Interviewer: The target is a bacterial EthD domain-containing protein: MIKLVYCLTKRYDIDHDSFYRYWLEEHGPLVNSVAEAIGASRYVQSHTILPELNELMIESRGLQAPYDGVTEVWWETISALEQGMSSAAGVEAQEKLIEDEARFIDFSRSRVFMTEEHEIFS

The starting nanobody is: EVQLVESGGGLVQAGGSLRLSCAASGFLLSKGITGWYRQAPGKQRVVVASIYTTGNLNYANSVKGRFTISRDNAKNTVYLQMNSLKPEDTAVYYCARWDFLGLKDGPSWGQGTQVTVSS

In silico complex, binder last:
């Protein structure tokens, strides 16, 4: 399995509650509706919480500010991802997703990358 | 405009081999992701193998160990060596190319080449 990790920073002009509500209640269902078209097998949103604990961890290590959340999307295989990216339905889905992301995500301060999981404990 | 021309298809008996070629003009295959796809009658077009700009390769599980994708940058050509062919490999085989910038319009496709594997 392979996993996309998308570290999100909210747009400056959107308040905290509106960002999380839109992401969960508007963007999440959109992703679900196109999951088959993009070949995705799992989708999870992790909303950043505990700001005071985050500040302690950041200071102790000299880290940068946290992201506002993380999206994770799984594909069974690289071929499943490629199938989704190349299909007509998948191309249309990606276009819709990018447009919707621009409504609440600051692309200039967000990062996306592909990963492979290595489970150490569960 | 980008053109991709597939060749090398044909009729072959099960257990046989074929080598497909995809010649490109209008761009360099070394600058994008190139893949081989296939479409059986009435079925969805599916990915078979891909080669990345770095030379990294990927194969669908159904063809691992039997098919090999390669690229000749001097000829601007990508190949698919198909060994141990099975009747279920019967399909039109397409070459496709994307670049890392271009998800908006989808891949560029060739016209396809027929592969028929008889039992």
């Amino acid at each position: 399995m392979i996993k996309l990790v998308y570290c999100l920073t909210k747009r400056y002009d959107i308040d905290h509650d509106s960002f999380y509500r839109y992401w969960l209640e508007e963007h999440g269902p959109l992703v679900n509706s196109v999951a088959e078209a993009i070949g995705a097998s799992r989708y999870v949103q992790s909303h950043t919480i505990l700001p005071e604990l985050n500040e302690l961890m950041i200071e102790s290590r000299g880290l940068q500010a946290p992201y506002d959340g993380v999206t994770e999307v799984w594909w069974e295989t690289i071929s499943a991802l490629e199938q989704g990216m190349s299909s007509a339905a998948g191309v249309e889905a990606q276009e819709k997703l990018i447009e919707d992301e621009a409504r609440f995500i600051d692309f200039s301060r967000s990062r996306v990358f592909m990963t492979e999981e290595h489970e150490i404990f569960s | 405009e980008v053109q991709l021309v597939e060749s090398g298809g044909g009729l072959v008996q099960a257990g046989g081999s074929l080598r497909l070629s995809c010649a490109a003009s209008g761009f360099l295959l070394s600058k994008g992701i190139t893949g081989w796809y296939r479409q059986a009658p009435g079925k969805q077009r599916v990915v078979v193998a891909s080669i990345y700009t770095t030379g990294n390769l990927n194969y669908a599980n159904s063809v691992k160990g039997r098919f090999t994708i390669s690229r000749d940058n001097a000829k601007n050509t990508v190949y698919l060596q198909m060994n141990s062919l099975k009747p279920e490999d019967t399909a039109v085989y397409y070459c496709a190319r994307w670049d890392f910038l271009g998800l908006k319009d989808g891949p560029s496709w060739g016209q396809g080449t027929q592969v028929t594997v008889s039992s």

How does it sit?

Designer: It lies against a helical patch. With each chain numbered sequentially, its CDR2 residues Ser50, Tyr52 and Asn58 hydrogen-bond to target Glu82, its framework backbone hydrogen-bonds to target Gln83, and CDR3 covers target Met85 and Ser86. All structures and binding changes here are computed predictions, not measurements.

Interviewer: CDR3's Leu103 grazes target Met85, Val91 and Gln94. Would L103F change binding?

Designer: Essentially no change is predicted, so leucine stays. Phenylalanine rests against target Met85 and Ile98, but the closer contact brings no evident benefit.

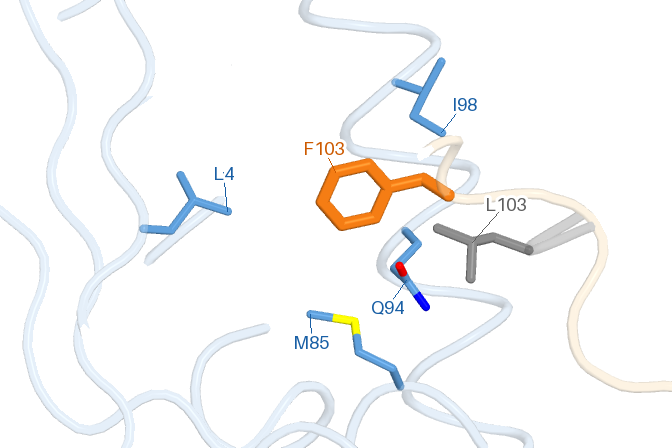
L103F, with the old side chain gray, the new one orange, and target Leu4, Met85, Gln94 and Ile98 blue. Here and below, any dashes link polar atoms that lie close in one sampled model; the text goes by what most predictions agree on, which may be fewer bonds.

Interviewer: I only have budget for improvements. CDR2's Asn56 has no steady target contact. Does N56F qualify?

Designer: It qualifies; predicted binding goes up, making this the working design. The ring meets target Ile78, probably burying hydrophobic surface that asparagine leaves exposed, though binder Tyr37 loses contact with target Ser86.

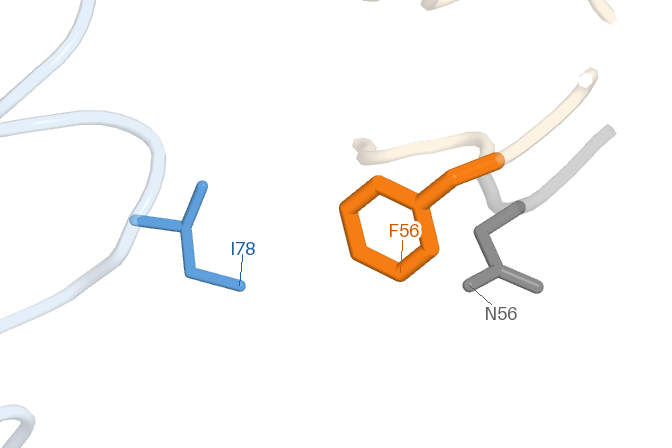
N56F beside target Ile78.

Interviewer: CDR3's Phe100 leans on target Leu81 and Met85. Should F100L go into affinity maturation?

Designer: It's optional; modelled binding seems unaffected, and phenylalanine stays. Leucine makes no lasting target contact, which suggests the ring's contacts contribute little.

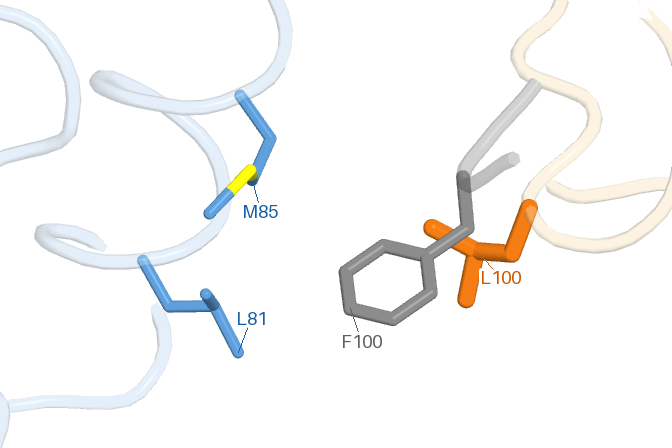
F100L with target Leu81 and Met85.

Interviewer: CDR2's Asn58 touches target Ile78 and hydrogen-bonds to target Ser79 and Glu82. Would N58M bind any differently?

Designer: Yes, far more weakly in the prediction. Methionine touches target Ile78 and Ser79 but makes neither hydrogen bond, and packing apparently cannot replace them.

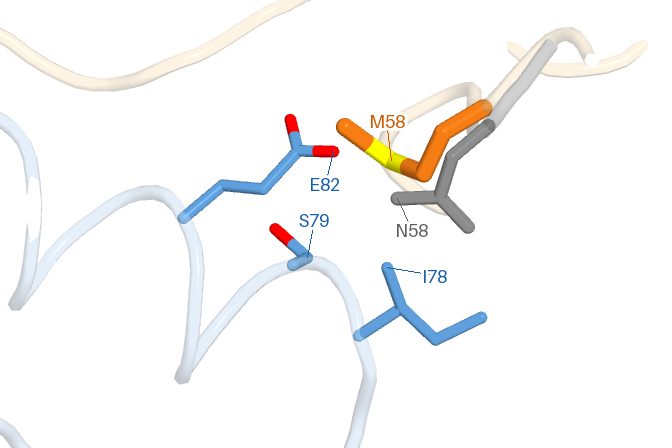
N58M with target Ile78, Ser79 and Glu82.

Interviewer: In CDR3, Trp98 contacts target Glu82 and Ser86, while Asp105 has no steady partner. Do W98L and D105L together earn a place in my budget?

Designer: They do; predicted binding rises, and both enter the working design. Leu98 meets target Glu82 and Met85, while Leu105 has no stable contact. Binder Leu101 and Lys104 now reach target Ser86 and Val91, respectively. The loop may settle better, but this design alone cannot credit either mutation.

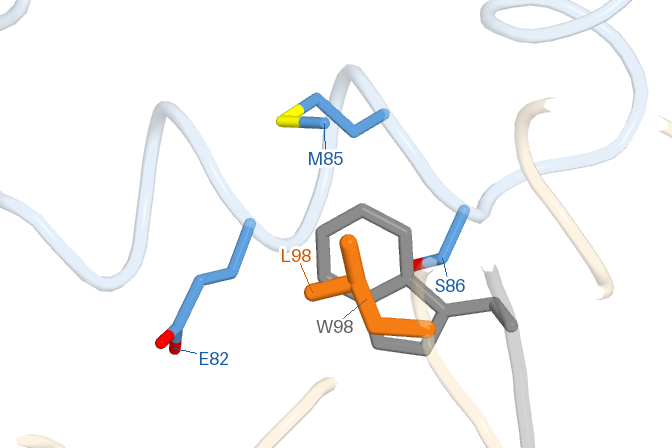
W98L with target Glu82, Met85 and Ser86.

Interviewer: CDR2's Ser50 and Asn58 both hydrogen-bond to target Glu82, and Asn58 also contacts target Ile78 and Ser79. Should S50T with N58L go into maturation?

Designer: No; the pair seems to undermine predicted binding severely, and no reliable pose emerges. Leucine cannot make asparagine's side-chain hydrogen bonds, a plausible cause, though threonine's share is unknown.

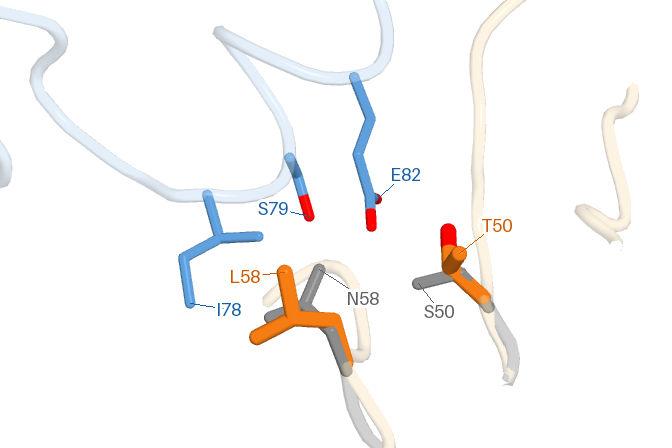
S50T and N58L laid onto the earlier design's pose, with target Ile78, Ser79 and Glu82.

Interviewer: Binder Leu98 sits against target Glu82 and Met85. Would the reversal, L98W, bind any differently from the working design?

Designer: No, predicted binding is about level, so Leu98 stays. Tryptophan adds a contact with target Ser86, and binder Leu105 reaches target Gln94, Glu95 and Ile98, while binder Leu101 and Lys104 lose their new contacts. Since either residue serves at binder position 98, the earlier gain probably owes more to D105L.

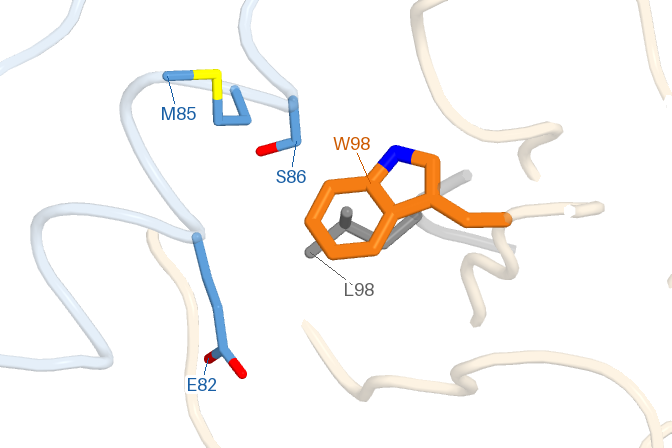
L98W with target Glu82, Met85 and Ser86.

Interviewer: CDR3's Gly106 has no regular target contact. Does G106D qualify for the budget?

Designer: It doesn't; computed binding falls sharply. Aspartate finds no partner either, while binder Leu98, Leu101 and Lys104 lose contacts with target Met85, Ser86 and Val91, respectively. The loop may need glycine's flexibility, or tolerate negative charge poorly.

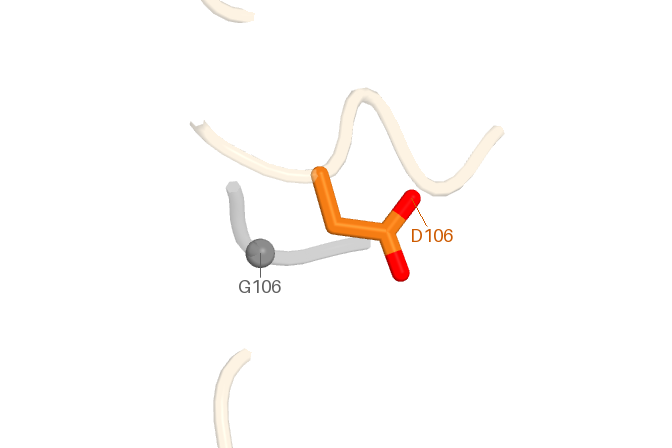
G106D, with no target residue near enough to draw.

Interviewer: CDR3's Gly102 just brushes target Met85 and Val91. Should G102F go into maturation?

Designer: Yes; it is predicted to boost binding and joins the working design. The ring lies against target Met85 and Gln94, probably filling space that glycine leaves empty.

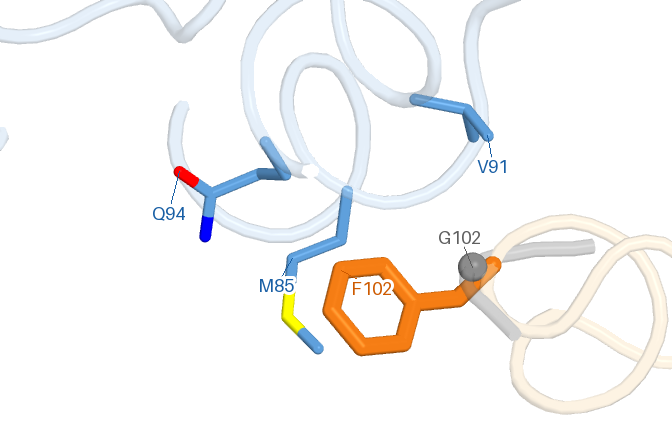
G102F with target Met85, Val91 and Gln94.

Interviewer: Binder Asn58 engages target Ile78, Ser79 and Glu82, and binder Phe102 meets target Met85 and Gln94. Would N58R with F102I change binding?

Designer: Yes, it is predicted to be far weaker, with no trustworthy pose. Arginine may be too long for asparagine's hydrogen-bonding site, even beside a glutamate, but losing the ring could also matter.

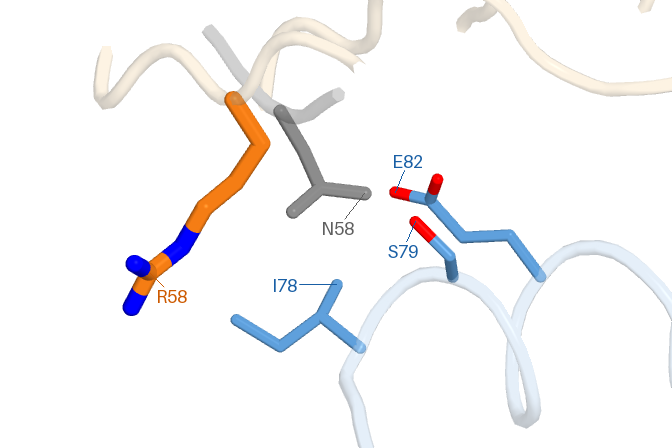
N58R with target Ile78, Ser79 and Glu82.

Interviewer: Binder Tyr52 hydrogen-bonds to target Glu82, and binder Leu98 touches target Glu82, Met85 and Ser86. Is Y52K with L98Y worth funding?

Designer: No; expected binding drops steeply, and the binder cannot be placed with confidence. Lysine may miss tyrosine's hydrogen bond, or the new tyrosine may fit poorly; their effects cannot be separated.

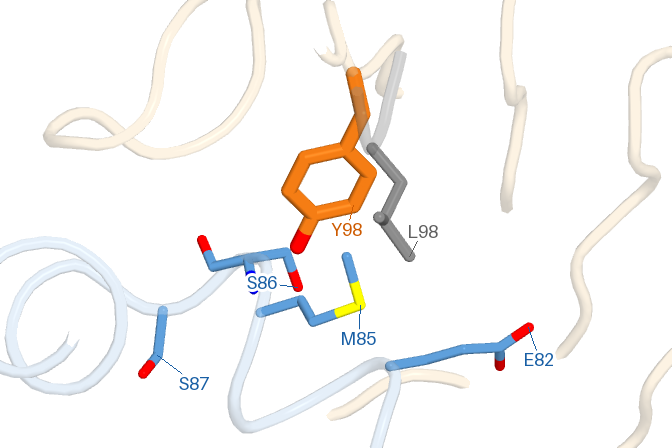
L98Y laid onto the earlier design's pose, with target Glu82, Met85, Ser86 and Ser87.

Interviewer: CDR3's Leu101 rests on target Ser86. Does L101Y belong in the maturation round?

Designer: No; it seems to weaken modelled binding. Tyrosine still touches target Ser86, so the contacts don't explain the loss.

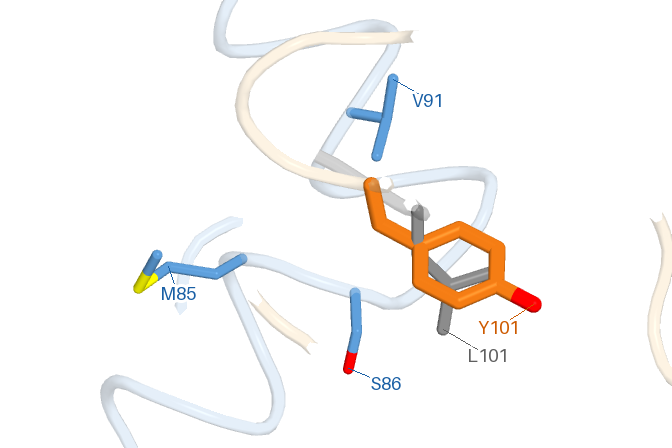
L101Y with target Met85, Ser86 and Val91.

Interviewer: Would L98H alone change binding, given leucine's contacts with target Glu82, Met85 and Ser86?

Designer: Yes, predicted binding is much weaker. Histidine keeps only target Ser86, and binder Tyr37 loses its hydrogen bond to that serine. Leucine and tryptophan can both reach target Met85, so the more polar histidine probably covers this patch less well.

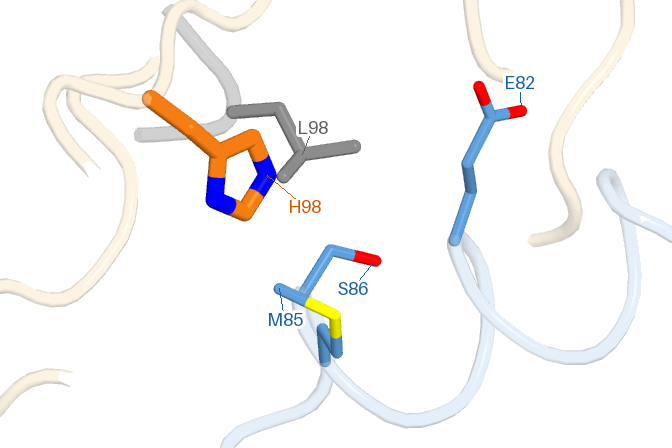
L98H with target Glu82, Met85 and Ser86.

Interviewer: Binder Asn58 hydrogen-bonds to target Ser79 and Glu82, while CDR3's Lys104 touches target Val91 and forms a salt bridge with target Glu95. Does N58A with K104W make the budget?

Designer: It doesn't; predicted binding goes far down. Tryptophan spreads across target Val91, Gln94, Glu95 and Ile98 and hydrogen-bonds to that valine's backbone, while alanine keeps only target Ile78. Losing asparagine's hydrogen bonds, the salt bridge or both apparently outweighs the added packing.

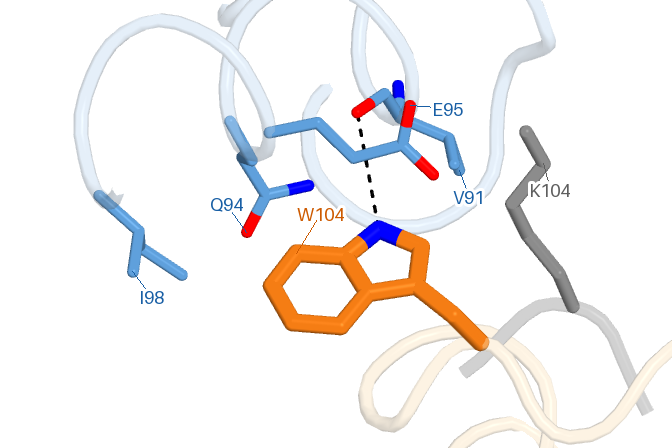
K104W with target Val91, Gln94, Glu95 and Ile98.

Interviewer: Binder Leu101 contacts target Ser86, and binder Lys104 contacts target Val91 and Glu95. Should L101S with K104R go into maturation?

Designer: No; the pair is predicted to undermine binding badly. Neither new residue holds a target contact, and the pose shifts. Keeping the positive charge seems insufficient here, although either mutation could be responsible.

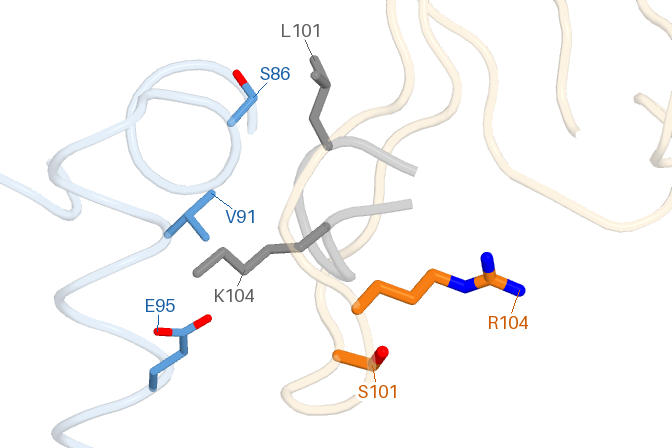
L101S and K104R with target Ser86, Val91 and Glu95.

Interviewer: Which design ranks highest overall?

Designer: The one carrying N56F, W98L, G102F and D105L, predicted to bind far better than the start: EVQLVESGGGLVQAGGSLRLSCAASGFLLSKGITGWYRQAPGKQRVVVASIYTTGFLNYANSVKGRFTISRDNAKNTVYLQMNSLKPEDTAVYYCARLDFLFLKLGPSWGQGTQVTVSS

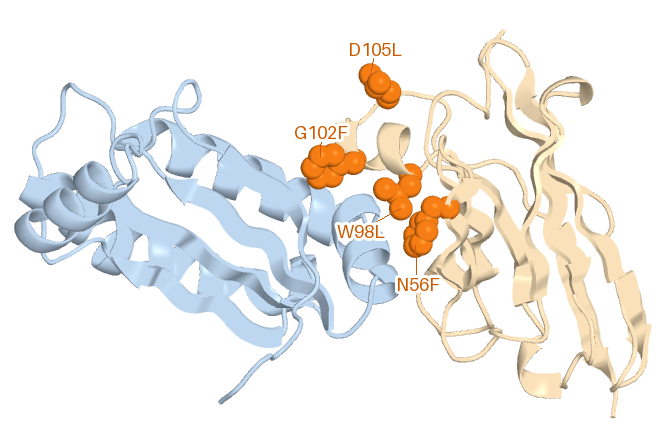
The final complex, with the target pale blue, the binder pale orange, and side chains that differ from the start as orange spheres.

Interviewer: What does this target want from a binder?

Designer: The predictions favor a polar anchor flanked by hydrophobic packing. Binder Ser50, Tyr52 and Asn58 hydrogen-bond to target Glu82, while the framework holds target Gln83 through the backbone of Arg45 and Val47, and target Ser86 through Tyr37. Around these, they favor phenylalanine at binder position 56 for target Ile78, phenylalanine at 102 for target Met85 and Gln94, and leucine or tryptophan at 98. The best design's CDR3 also has leucines at 101 and 105, and its Lys104 pairs with target Glu95.

The predictions argue against histidine at binder position 98, tyrosine at 101 and aspartate at 106. Above all, they favor keeping Asn58: every design replacing it, alone or in a pair, is predicted to bind far more weakly.